# A nanobody against a Bacteroidales nucleotidyltransferase domain

The starting design is a 117-residue nanobody that sits across helices and strands of its target, a nucleotidyltransferase domain-containing protein from Bacteroidales.

Target sequence: MKYGLSDIELNKLREFYARYEDIEEVILYGSRAKGNHKPFSDVDISLVGANLTRSRLNQIAFAIDDLLLPYQFDLSIFHKLTNMELVDHIRRVGISIFCKDCSQPPA

Starting design: QWQLVESGGGLVQAGGSLRLSCTASGFTFRILYMGWYRQTAGNEREWVAFIISPDNINYADSVKGRFTISRDNAKNTVYLQMNSLKPEDTAVYYCAALVARPLEQSWGQGTPVTVSS

Residues are numbered sequentially along each chain, not by an antibody scheme. However plausible they look, the structures and binding effects here are all computed, and none is measured.

On the helical side, the binder's Y33, I52 and L98 gather around target F78, while its W47, F50 and N58 cover target M84. Binder N56 hydrogen-bonds to the target backbone, and binder Q105 rests against target R91. On the strand side, the binder's R30 forms a salt bridge with target E24, its L32 lies between target V48 and F78, and its L103 meets target I27 and G94. Binder R101 reaches target C99 and C102.

## The CDR2 and CDR3 loops

Step 1 makes two changes in CDR2, F50D and N56E, and the variant is predicted to bind far worse than the start. Binder F50 covers target M84 and V87, and N56 bonds to the backbone of target H79 and L81. The variant cannot be placed reliably, so its contacts are unknown. Burying acidic groups against a largely nonpolar patch is probably costly, though the two effects cannot be separated. Neither change is kept.

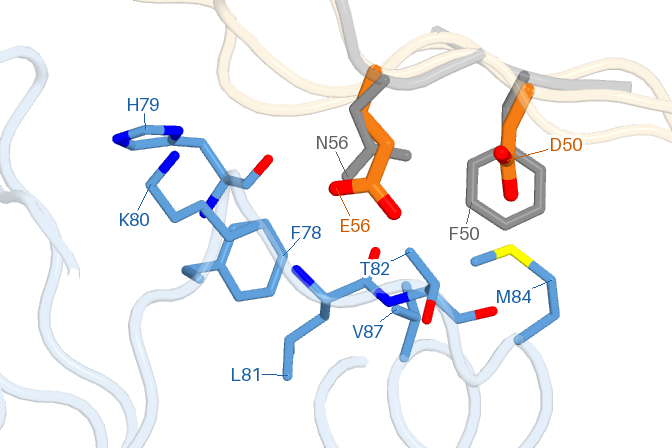
F50D and N56E, laid onto the earlier pose near target H79, L81, M84 and V87, with old side chains gray, new ones orange and target residues blue. Only one of the repeated predictions is pictured each time, with dashes for its possible hydrogen bonds; the text goes by what most predictions agree on, which may be fewer bonds.

Step 2, R101K in CDR3, is predicted to bind better and becomes the best design so far. Like arginine, lysine lies against target C99 and C102, but it adds a backbone hydrogen bond to target E25 and a hydrogen bond to the backbone of target K100. The charge is unchanged, so the gain may come from a slimmer side chain letting the loop settle against the strand.

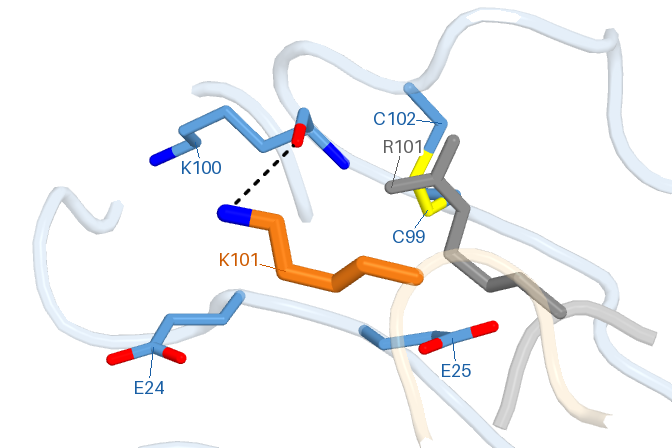
R101K near target E25, C99, K100 and C102, with the old binder laid onto the new pose.

With N56L, step 3 is predicted to bind worse. Leucine touches target T82, and binder I52 gains contact with target F78 and V87, but the hydrogen bonds to the backbone of target H79 and L81 disappear. A hydrocarbon side chain cannot satisfy polar backbone groups as an amide does, and the extra packing apparently does not compensate. N56 stays.

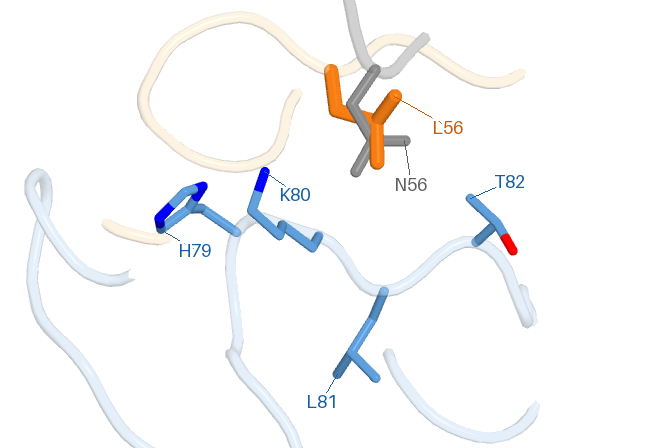
N56L beside target H79, K80, L81 and T82.

Step 4 introduces Q105D in CDR3, and the design is predicted to bind better. Glutamine already lies against target R91 and hydrogen-bonds to it. Aspartate keeps the packing and forms a salt bridge, which suggests that this arginine prefers a negative partner to a neutral one. D105 is carried forward with K101.

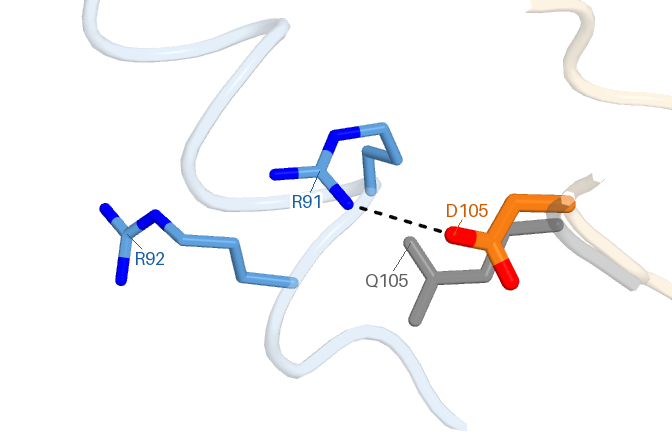
Q105D with target R91 and R92.

The change in step 5, P102G, gives a variant predicted to bind worse. The binder's proline only grazes target E25, C99 and C102. Glycine makes a backbone hydrogen bond to target E25, and binder L103 picks up target S96. However, L103 loses its own backbone bond to E25, and binder K101 loses its bond to target K100. Proline restricts the backbone and may hold its neighbours in position, a job for which flexible glycine is poorly suited. P102 is retained.

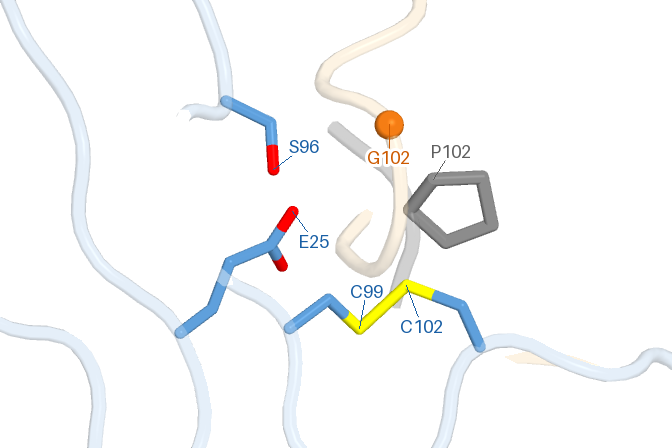
P102G near target E25, S96, C99 and C102.

## The helical face around M84 and R91

Step 6 lengthens a CDR2 amide with N58Q and is predicted to bind worse, so the change is set aside. Asparagine contacts target M84, while glutamine reaches both M84 and T82. These contacts do not explain the loss: touching more of the target does not guarantee a better prediction.

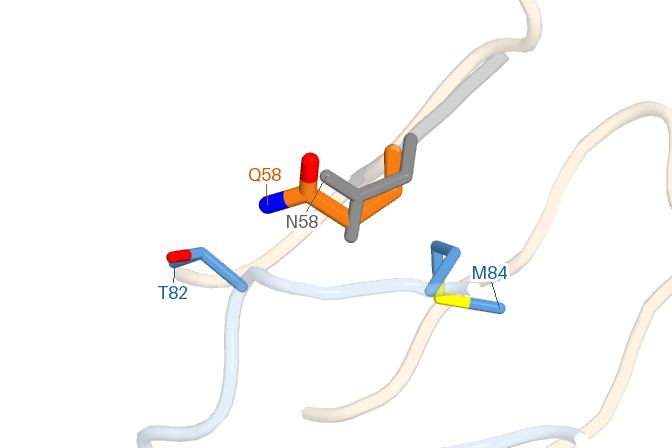
N58Q beside target T82 and M84.

Step 7 pairs Y33L in CDR1 with F50L in CDR2, and the result is predicted to bind better. Binder residue 33 gives up target F78 and V87 but keeps R91, and residue 50 gives up target V87 but keeps M84. Meanwhile binder I52 gains contact with target F78, M84 and V87. Replacing the aromatic rings with smaller nonpolar groups may make room for that isoleucine to seat itself. The credit belongs to the pair, and both changes enter the best design so far.

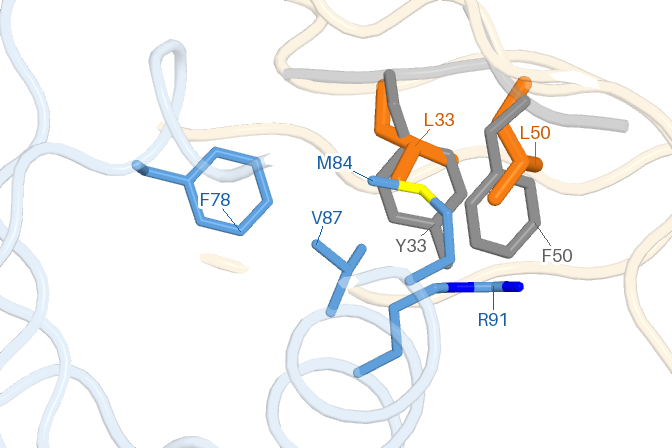
Y33L and F50L facing target F78, M84, V87 and R91.

In step 8, the D105Y variant is predicted to bind worse. Tyrosine still lies against target R91, but offers a hydrogen bond in place of the salt bridge. R91 also loses its packing with binder L33 and its backbone hydrogen bond from binder S106, while binder R30 gains a contact with target A50. Neutral tyrosine, like neutral glutamine, falls short of aspartate, which points to charge as the useful property. D105 remains.

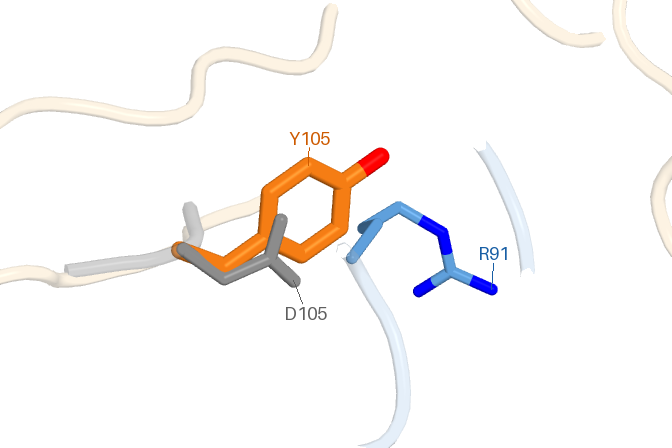
D105Y next to target R91.

Step 9 tries L33D, which is predicted to bind far worse and is dropped. Leucine rests against target R91, whereas the aspartate variant yields no trustworthy arrangement of the complex. An acid near an arginine can look attractive, but this position also borders target F78 and V87. The likely difficulty is stripping water from a charge in such nonpolar surroundings.

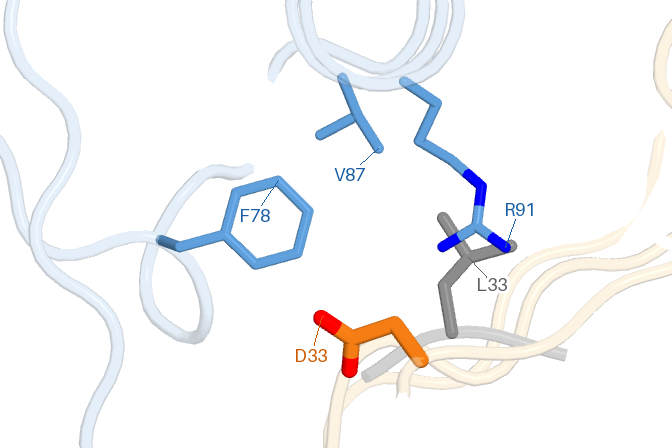
L33D with target F78, V87 and R91.

## CDR1, CDR3 and the target strands

K101Y, in step 10, leaves the design predicted to bind worse. Tyrosine keeps target C99 and C102, reaches target P105 and bonds to the backbone of target Q104, and binder L98 gains target R91. The hydrogen bonds from K101 to target E25 and K100 are lost, as are the backbone bonds from binder L103 to E25 and binder S106 to R91. The ring seems to win its new contacts by disturbing the loop, and lysine is kept.

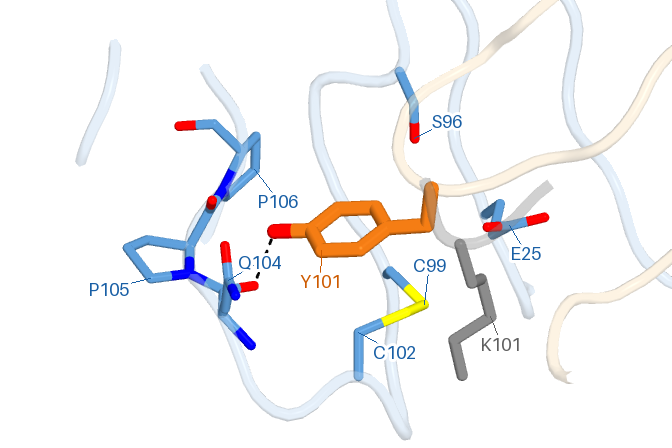
K101Y near target E25, C99, C102, Q104 and P105, with the old binder laid onto the new pose.

Step 11 makes the CDR1 change L32W and is predicted to bind far worse. Leucine fits against target V48 and F78, but tryptophan only brushes target E25, and the whole binder moves. Binder A97 gains a backbone bond to target R91, while binder L33 loses its packing there, Y37 its hydrogen bond to R91, and K101 its backbone bond to E25. The space is probably too small for a double ring, so L32 stays.

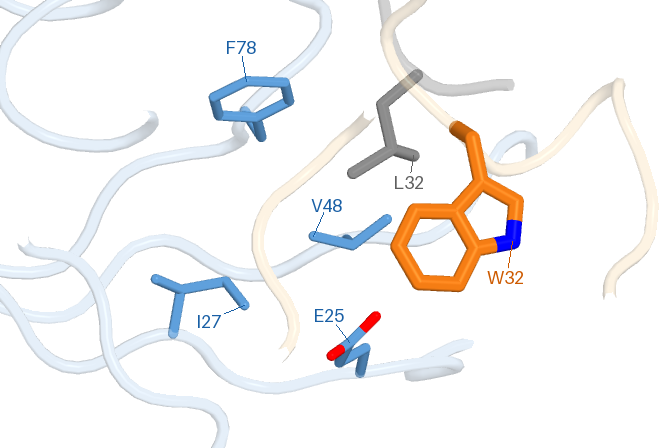
L32W among target E25, I27, V48 and F78.

Step 12 combines A100L with K101R and is predicted to bind about as well as the best design so far. Where alanine hardly reaches target E25 and V48, leucine packs against E25. Arginine forms a salt bridge with E25 in place of lysine's hydrogen bonds, and binder L98 gains target R91. Against this, binder I52 loses target V87, and binder L103 and S106 lose their backbone bonds. Gains and losses appear to cancel, and the pair is not adopted.

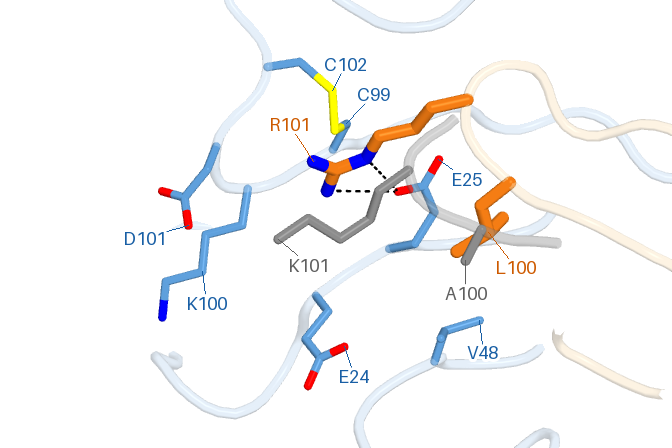
A100L and K101R near target E25, V48, C99 and C102.

With L33A in step 13, the nanobody is predicted to bind far worse. Alanine loses leucine's contact with target R91 and finds no lasting replacement. The binder shifts, bringing its L32, L98 and A100 against target I27, R91 and S96 respectively, while its K101 loses target E25, C99 and K100. Alanine is uncharged, so position 33 seems to need bulk as well as nonpolar character. Leucine is retained.

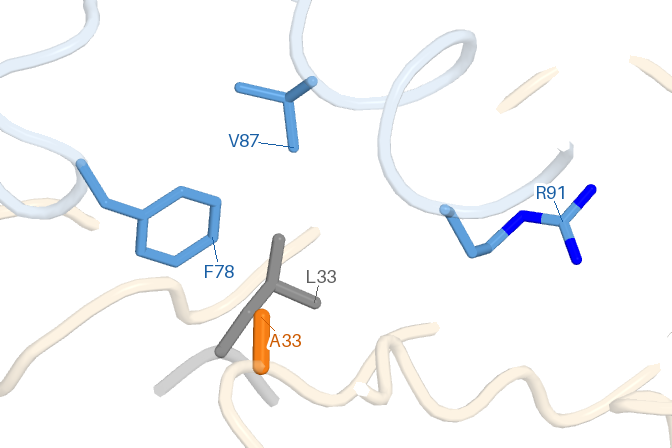
L33A facing target F78, V87 and R91.

Step 14 makes L33Y and K101G together, and the variant is predicted to bind worse. Tyrosine contacts target F78 and V87 instead of R91. Glycine keeps the backbone bond to target E25 but loses C99, K100 and C102. Binder L98 moves from target F78 to R91, binder Y37 loses its packing against R91, and binder L103 its bond to E25. Either change could be responsible, and neither is kept.

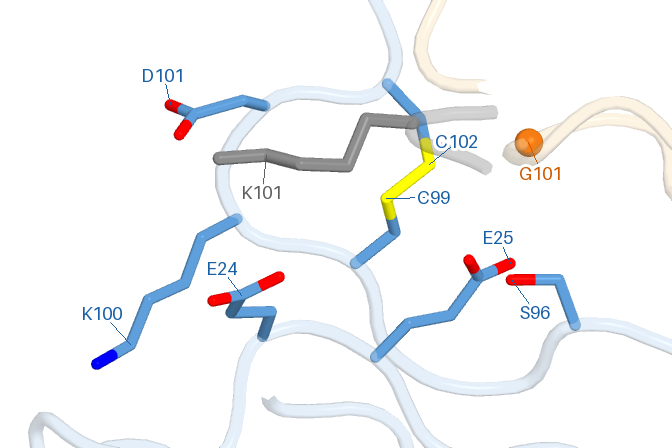
K101G near target E25, C99, K100 and C102.

A97Q and K101R make up step 15, which is predicted to bind far worse and is discarded. Alanine scarcely meets target R91, whereas glutamine makes a backbone bond to it in a shifted pose. Arginine loses lysine's contacts and only skims target I95, S96 and Q104. Binder R30 switches from target E24 to E25, binder L98 gains R91, and binder L32 leaves target V48 and F78. Since arginine at 101 is tolerated in other designs, crowding at 97 is a plausible cause, though it is not tested alone.

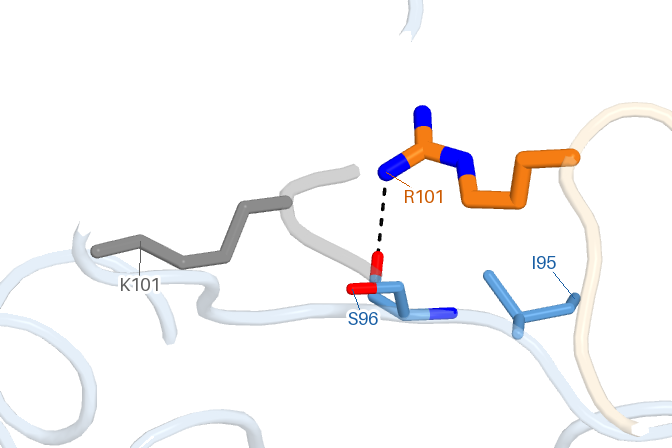
K101R near target I95 and S96, with the old binder laid onto the new pose.

Step 16 brings in L98I and K101L, a pair predicted to bind far worse. Binder residue 98 trades target F78 for R91, and binder L33 and S106 lose their contacts with R91. Leucine at 101 keeps the backbone bond to target E25 and touches target E24, E25, C99 and C102, but lacks the bond to K100. Leaving F78 may hurt, as may removing a positive charge beside the glutamates. The step cannot tell these apart, and both changes are dropped.

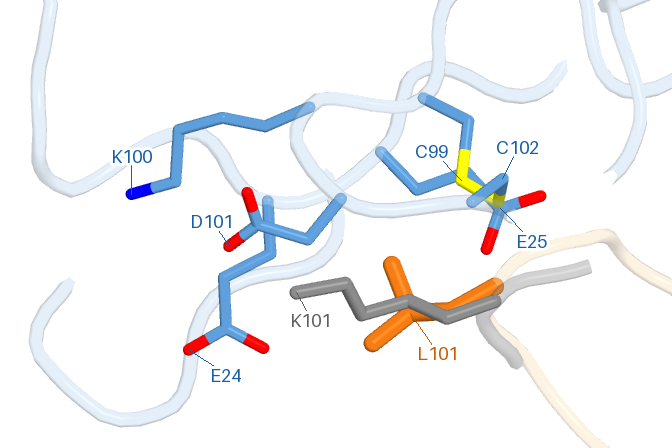
K101L beside target E24, E25, C99 and C102.

## CDR2 and the M84 patch

Step 17 combines S53G with N58Q and is predicted to bind better, making it the best design so far. Residue 53 makes only glancing contact with target H79, as serine or as glycine. Glutamine at 58 adds target T82 to M84, just as in step 6, where it was unfavourable. Glycine may let CDR2 accommodate the longer amide, or the leucines from step 7 may have altered its setting. The contacts do not settle the question.

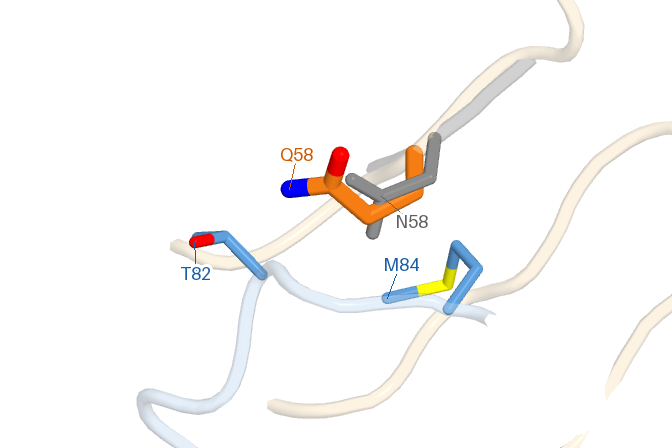
N58Q with target T82 and M84.

Step 18 applies L50R and A96G, and the design is predicted to bind far worse. Leucine at 50 now only brushes target M84. Arginine bonds to the M84 backbone, lies against target V87 and forms a salt bridge with target D88, and binder Q58 gains a bond to the backbone of target L81. Residue 96 hardly touches target R91 in either form. However, binder L33 loses target F78 and binder I52 loses M84. The new polar contacts may not repay the disrupted packing, or glycine may loosen the base of CDR3. Neither change is kept.

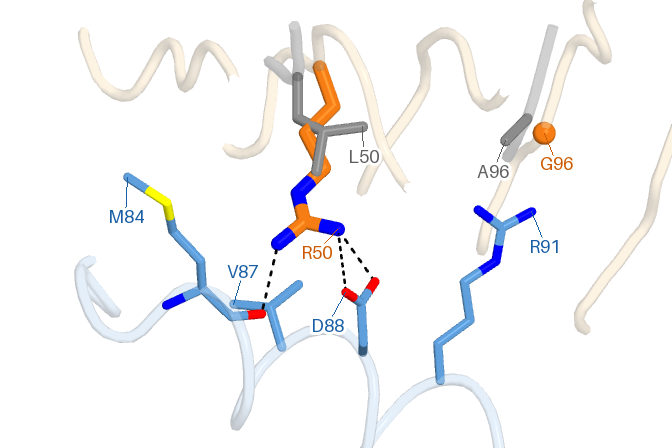
L50R and A96G with target M84, V87, D88 and R91.

## The interface as a whole

The best design overall comes from step 17 and carries Y33L, F50L, S53G, N58Q, R101K and Q105D. It is predicted to bind far better than the start, and its interface is modelled with confidence.

Final design: QWQLVESGGGLVQAGGSLRLSCTASGFTFRILLMGWYRQTAGNEREWVALIIGPDNIQYADSVKGRFTISRDNAKNTVYLQMNSLKPEDTAVYYCAALVAKPLEDSWGQGTPVTVSS

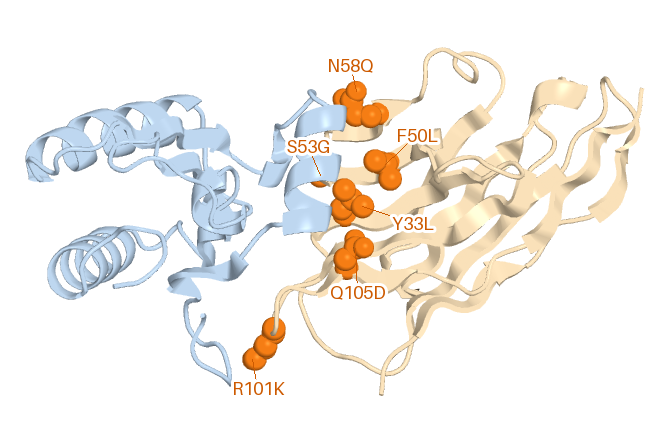
The whole final complex, with the target pale blue, the binder pale orange and side chains that differ from the start as orange spheres.

The predictions favour a nonpolar centre of medium-sized side chains. The binder's L32, L33, I52 and L98 surround target F78, its W47, I52 and Q58 cover target M84, and its L103 lies against target I27, G94 and I95. Glutamine at 58 is favoured only in the design that also has G53, L33 and L50.

Around that centre, they favour specific polar partners: binder R30 for target E24, the N56 amide for the backbone of target H79 and L81, and an acid at binder position 105 for target R91. The framework contributes too, with Y37 bonding to target D88 and R91, and W107 resting against R91. In CDR3, lysine at 101 and proline at 102 are preferred over the single replacements tried.

The predictions argue against a large ring at binder position 32, an acidic or tiny residue at 33, and a nonpolar one at 56. Charge at 50 also looks risky, although it is tried only alongside other changes. Above all, they favour keeping the packing around target F78 and M84 intact over adding contacts that displace it.